The binder covers a mostly helical patch on a TIR domain-containing protein from unclassified Acidobacteriota. The surface combines exposed hydrophobic side chains with small residues, bordered by polar and charged groups. All structures and binding outcomes described here are computed, not measured.

Target sequence: MSYKAFVSSTVKDIDLARDLAQRLEGAGIKVNAVDKAAASGEVISTKIKRALTEADEVFVILTQESLDNSNLMFEIGAASSLRKRITPIVVGLEPGELPSIIRNLKYVRYPDVGKYIEGLERQAKAA

Starting binder sequence: MSEKEEIFMKIDELIEKRKELAEEVKDEEERIRQEMFLFFLKAKHKKFKKEDFSLEELEDAHDFMKDMLEDLKEIIEEEQ

Backbone model:
């Protein structure tokens, strides 16, 4: 299986990111999750660019609390500039609560993420 | 001028070059992607100068910005 994912979240949402990563790996998708020090805020880095560049799809955990996180939003912007498939995983949010600049991204609601991953698994096996 | 201040200035120059270069993007979908990046880059840049980064971290950030600028140049070359 050669499909690669990058999973991004805030520190507060790390348990959700780990759950998503485990489910992706269970479907045969390789997950790269760059360890982030909560205190540094360092996201302008070649390590992050490499992880994004290698990914086939970038998953971003969005919760009410993460919408104001500049590091997370910067990663979305960087992934977008690199022409990556970006899939926000929306947890407990209404569509109108997303910042307008990212509202056009094709998001997945957290309860539907299992179905989404099944679709990715079928694509990876057909390759 | 300290080594850190020199690197900050180089990063500022790259950000300005990126703003100018992004205006050359013709494809609408690509322009939207670049505008999203610039929006979040500007927001992060304001906080970046207030944070205490090591010289190594600043050099890496400079390399990141150079790499992203080269990627944008390639996108524009593809349109021509």
């Amino acid at each position: 299986m050669s499909y690669k994912a990058f999973v991004s979240s805030t520190v507060k949402d790390i348990d959700l990111a780990r759950d998503l990563a485990q489910r992706l790996e269970g479907a045969g998708i390789k997950v790269n999750a760059v360890d982030k020090a909560a205190a540094s805020g360092e996201v302008i880095s070649t390590k992050i660019k490499r992880a994004l560049t290698e990914a086939d799809e970038v998953f971003v955990i969005l919760t009410q609390e993460s919408l104001d996180n500049s590091n997370l939003m910067f990663e979305i912007g960087a992934a977008s500039s690199l022409r990556k498939r970006i899939t926000p995983i929306v947890v407990g949010l209404e569509p109108g609560e997303l910042p307008s600049i990212i509202r056009n991204l094709k998001y997945v609601r957290y309860p539907d993420v299992g179905k989404y991953i099944e679709g990715l698994e079928r694509q990876a096996k057909a390759a | 001028m300290s080594e850190k201040e020199e690197i900050f200035m180089k990063i500022d120059e790259l950000i300005e070059k990126r703003k100018e270069l992004a205006e050359e993007v013709k494809d609408e979908e690509e322009r939207i992607r670049q505008e999203m990046f610039l929006f979040f880059l500007k927001a992060k840049h304001k906080k970046f100068k207030k944070e205490d980064f090591s010289l190594e971290e600043l050099e890496d950030a400079h390399d990141f910005m150079k790499d992203m600028l080269e990627d944008l140049k390639e996108i524009i070359e593809e349109e021509q």

The binder has three helices, with the second and third making most of the contacts. Every change is made in the binder, and each mutant is compared with the parent sequence, meaning the best design so far.

What happens with M36I and M68L? M36, in helix 2, rests on target I101 and I102, while M68, in helix 3, meets target K49 and L82. The pair is predicted to weaken binding greatly. No reliable pose emerges, so new contacts are unknown; branched side chains may fit less well than flexible methionines.

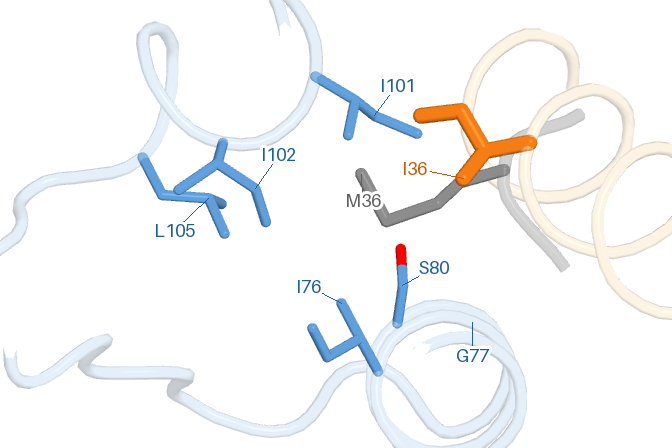
M36I beside target S80, I101 and I102, with the old side chain gray, the new one orange and target residues blue. These views use one predicted model apiece and draw its polar contacts as dashes; the text follows the consensus of the predictions, so the two can differ.

How do E57R and F64V fare? In helix 3, E57 sits near the like-charged target E42, and F64 covers target I44, S45, K49 and F74. The result is a large predicted loss. R57 forms a salt bridge with E42, but V64 no longer reaches F74, and the lost aromatic packing may outweigh the charge pairing.

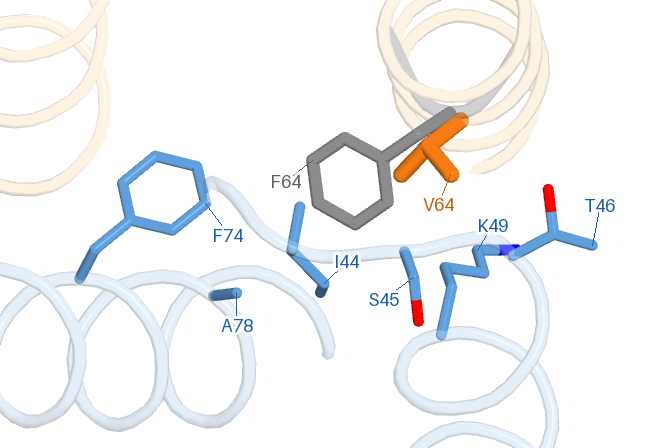
F64V with target I44, K49 and F74.

What about E57D with D67Y? E57 neighbours target E42, and D67, in helix 3, lies against target K49. This mutant is expected to reduce affinity. D57 touches target V43, and Y67 meets target T53 and L82. Removing an acid beside K49 may be costly, as may the loss of binder D60's hydrogen bond to the target T46 backbone.

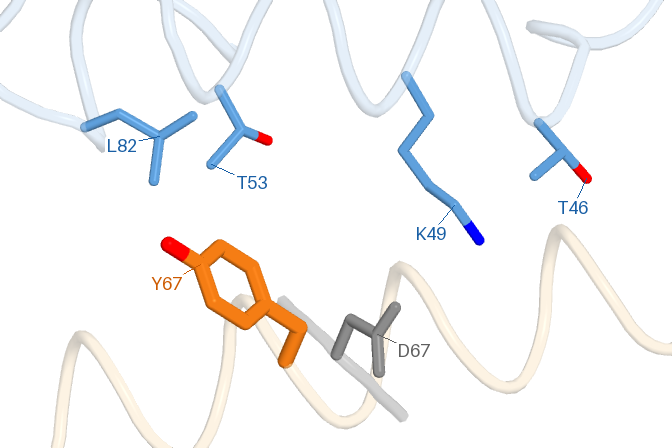
D67Y with target K49, T53 and L82.

What follows from A61G and F64Y? Both helix 3 residues touch target I44, and F64 also reaches target F74. The modelled interface deteriorates sharply, leaving no dependable pose. Glycine may loosen the helix, or the tyrosine hydroxyl may sit poorly among hydrophobic neighbours.

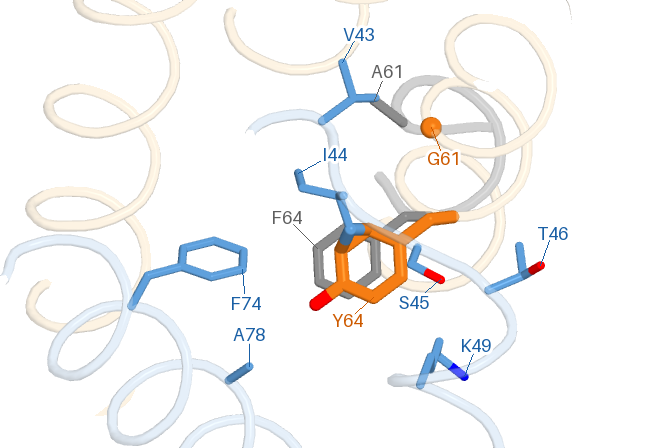
A61G and F64Y with target I44, K49 and F74.

How does the binder respond to F40T and D60K? F40, in helix 2, contacts target M73, I101 and I102; D60, in helix 3, hydrogen-bonds to the side chain and backbone of target T46. Together the changes are predicted to be very harmful. T40 touches target M73 and F74 but neither isoleucine, and K60 only grazes target I44. Lost packing and lost hydrogen bonds probably both contribute.

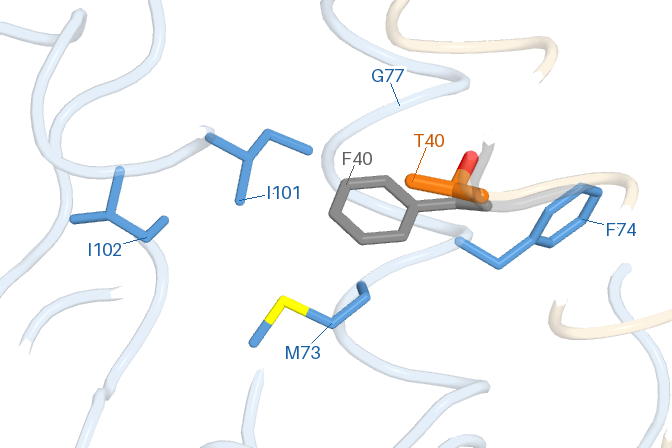
F40T with target M73, I101 and I102.

What do K44Y and D60E do? Binder K44, in helix 2, lies against target I44 and F74 and hydrogen-bonds to target N71 and the G41 backbone. D60 holds target T46. A large loss of affinity is predicted. Y44 keeps the N71 bond but not the G41 bond, and E60 keeps only the backbone bond to T46. The larger side chains may upset this polar geometry.

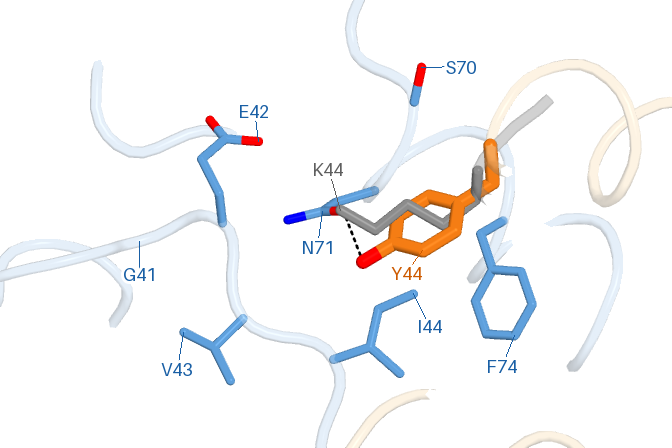
K44Y with target G41, I44, N71 and F74.

And F39H with F64V? F39, in helix 2, leans on target I101, and F64 spans target I44 to F74. The combination is predicted to weaken binding. H39 finds no stable partner, and binder M36 and F40 lose target I102. V64 does reach F74 here, which may help explain why the loss is milder than with E57R.

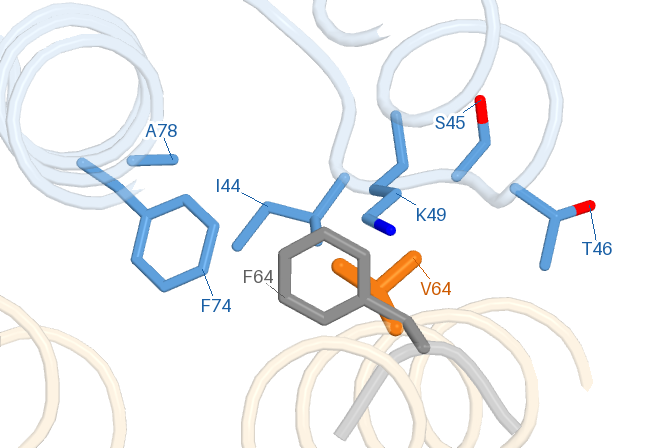
F64V with target I44, T46, K49 and F74.

Where do E35R and M68Y lead? E35, in helix 2, only brushes target I101, whereas M68 contacts target K49 and L82. Affinity is expected to fall steeply. Without a trustworthy pose the cause is uncertain, though a rigid ring may crowd the space methionine occupies.

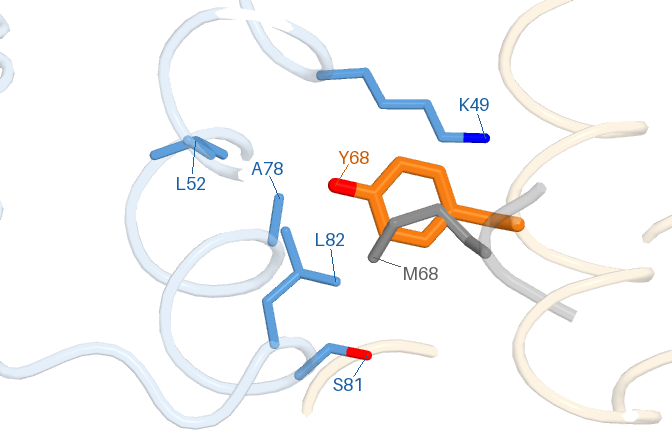
M68Y with target K49, A78 and L82.

What is the effect of F53M and E57M? F53, in the loop before helix 3, touches target E42, and E57 is close to that same acid. The modelled interface deteriorates markedly. M53 makes no lasting contact and M57 meets target V43. Binder M36 and F39 lose target I102 and I101, respectively, but the local contacts do not explain why.

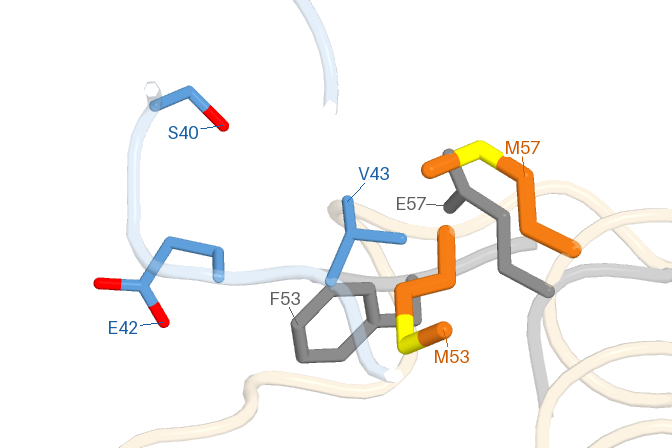
F53M and E57M with target E42 and V43.

What comes of E30N and Q34D? In helix 2, E30 forms a salt bridge with target R83, and Q34 hydrogen-bonds to target S81. The outcome is a predicted gain, and this mutant becomes the parent sequence. N30 and D34 scarcely touch their former partners. However, binder R33 now hydrogen-bonds to the backbone of target S80 and K84, and its charge no longer sits close to R83. Shorter neighbours may let it settle into this position.

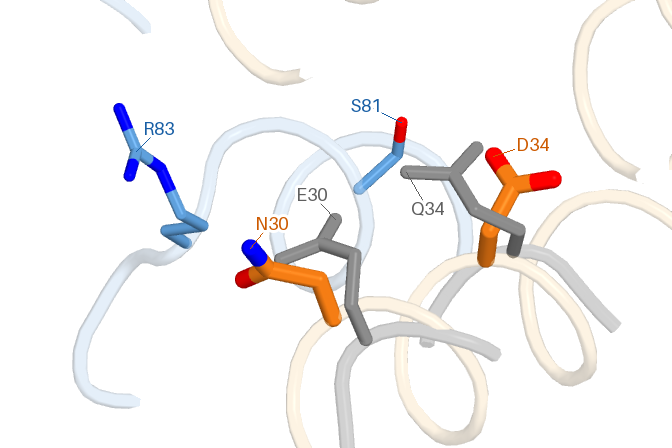
E30N and Q34D with target S81 and R83.

How do M36I and F37S play out? M36 now contacts target S80, I101, I102 and L105, while its neighbour F37 covers target F74, G77, A78 and S81. The changes are expected to reduce affinity severely, and no credible pose remains. Small glycine and alanine residues leave room for a ring, which serine probably cannot fill.

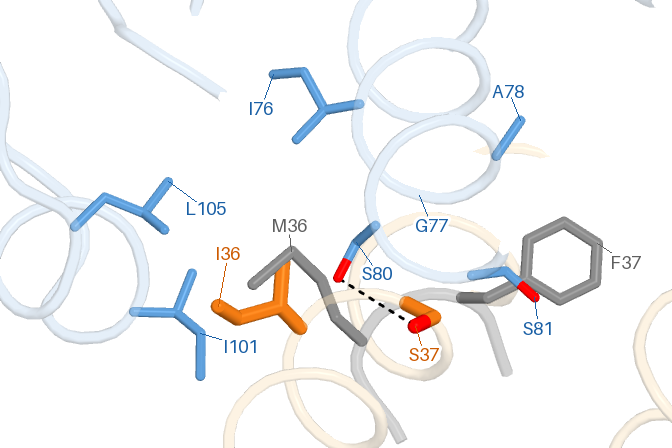
M36I and F37S with target G77, A78, S81 and I101.

What happens when F39K accompanies K44Y? F39 touches target I101. In this parent, K44 rests on target F74 and hydrogen-bonds to target N71 and the E42 backbone. The predicted loss is large. K39 has no steady partner, Y44 trades the E42 bond for one to the target I44 backbone, and binder M36 loses target I102 and L105. Reduced hydrophobic coverage is a plausible contributor.

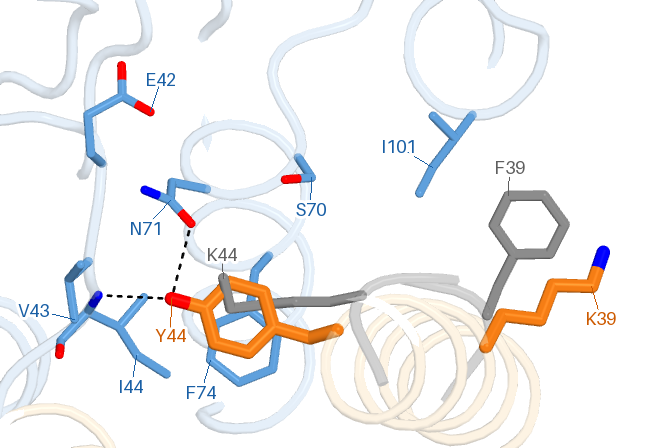
F39K and K44Y with target E42, N71, F74 and I101.

How does K44Y behave alongside M68L? K44 links target E42, N71 and F74, and M68 touches target K49, A78 and L82. This pairing is predicted to be very harmful. L68 retains those partners, while Y44 keeps N71 and F74 but loses the E42 backbone bond, making tyrosine the likelier cause.

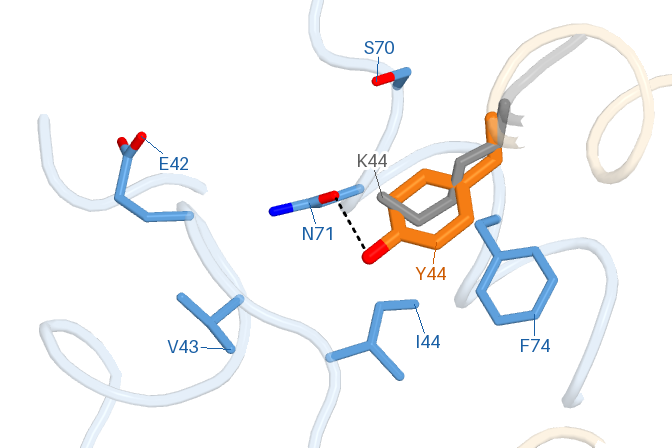
K44Y with target E42, S70, N71 and F74.

And R33K with K44Y? R33 binds the backbone of target S80 and K84, and K44 binds target N71 and the E42 backbone. Binding is predicted to weaken substantially. K33 keeps its own backbone bond to S80 but loses arginine's side-chain bonds. Y44 bonds to the target I44 backbone in place of N71 and E42. Every K44Y mutant fares poorly, suggesting that slender, charged lysine fits better, although the change is never tested alone.

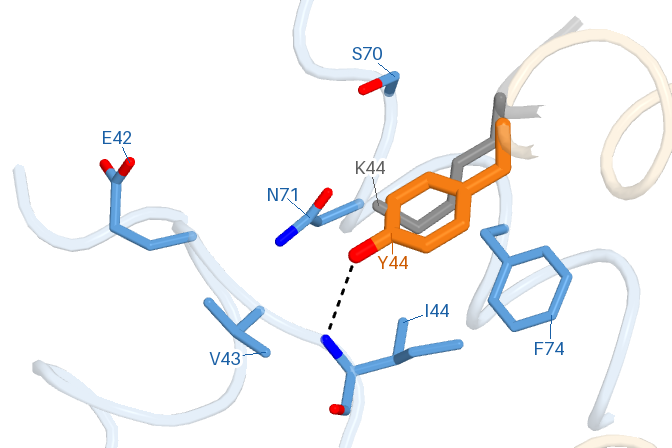
K44Y with target E42, I44, N71 and F74.

What do F40N and D60L bring? F40 contacts target M73, F74, I101 and I102, and D60 hydrogen-bonds to target T46. The modelled interface deteriorates drastically, with no convincing pose. The likely reason is mismatched chemistry: asparagine faces a hydrophobic patch, and leucine's side chain cannot accept hydrogen bonds.

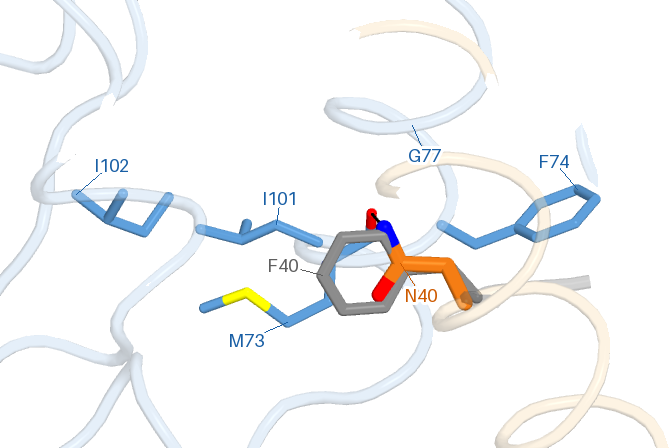
F40N with target M73, F74, I101 and I102.

How about D34E with F53M? D34 hardly reaches target S81, and F53 lies along target G41, E42 and V43. This mutant is expected to enhance affinity and becomes the parent sequence. The longer E34 hydrogen-bonds to S81, a plausible source of the gain, while M53 has no persistent target contact. F53M thus appears in both a gain and a loss, and its own effect is unresolved.

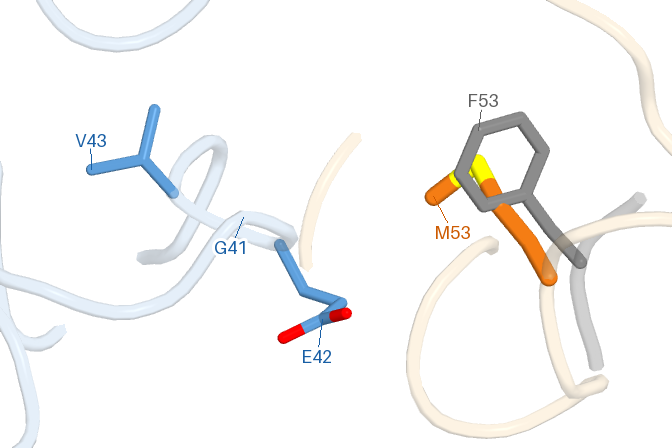
F53M with target G41, E42 and V43.

What results from F37Y and F64Q? F37 covers target F74, G77, A78 and S81, and F64 contacts target I44, S45, K49 and F74. The pair is predicted to weaken binding considerably. Y37 keeps the same partners, but Q64 only skims S45 and F74, and binder D60 loses its bond to the target T46 backbone. Losing the ring at position 64 is the more likely cause.

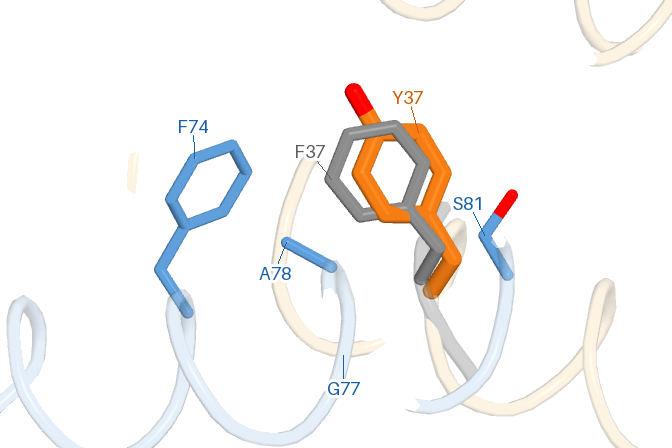
F37Y with target F74, G77, A78 and S81.

The best design overall carries E30N, Q34E and F53M relative to the start. It shows a large predicted gain and a confidently modelled interface.

Final binder sequence: MSEKEEIFMKIDELIEKRKELAEEVKDEENRIREEMFLFFLKAKHKKFKKEDMSLEELEDAHDFMKDMLEDLKEIIEEEQ

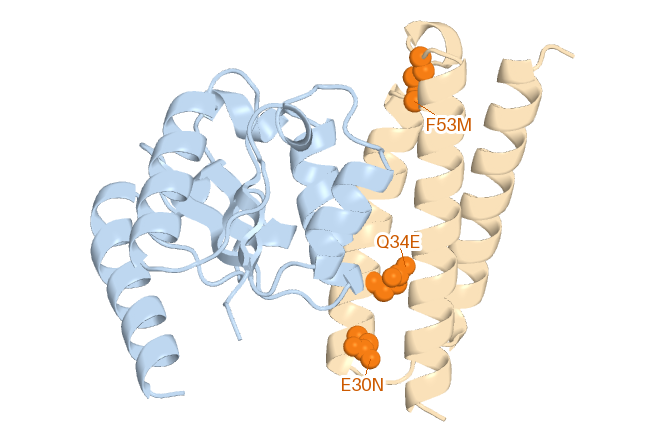
The final complex, with the target pale blue, the binder pale orange and side chains that differ from the start as orange spheres.

Because the changes come in pairs, preferences at single positions remain inferences. The predictions favor a hydrophobic centre on the binder: F37 over target G77 and A78, F40 against target M73, I101 and I102, and F64 across target I44 and F74. Flexible M36 and M68 flank these rings, and F39 adds coverage of target I101.

Around that centre, they favor polar side chains with suitable reach: binder R33 for the backbone of target S80 and K84, E34 for target S81, K44 for target N71 and D60 for target T46. Binder acids D71 and E78 pair with target K49 and R83, whereas the salt bridge from binder position 30 and the ring at 53 appear dispensable. The predictions argue against smaller or more polar replacements for the central phenylalanines, tyrosine at 44, and replacing aspartate at 60.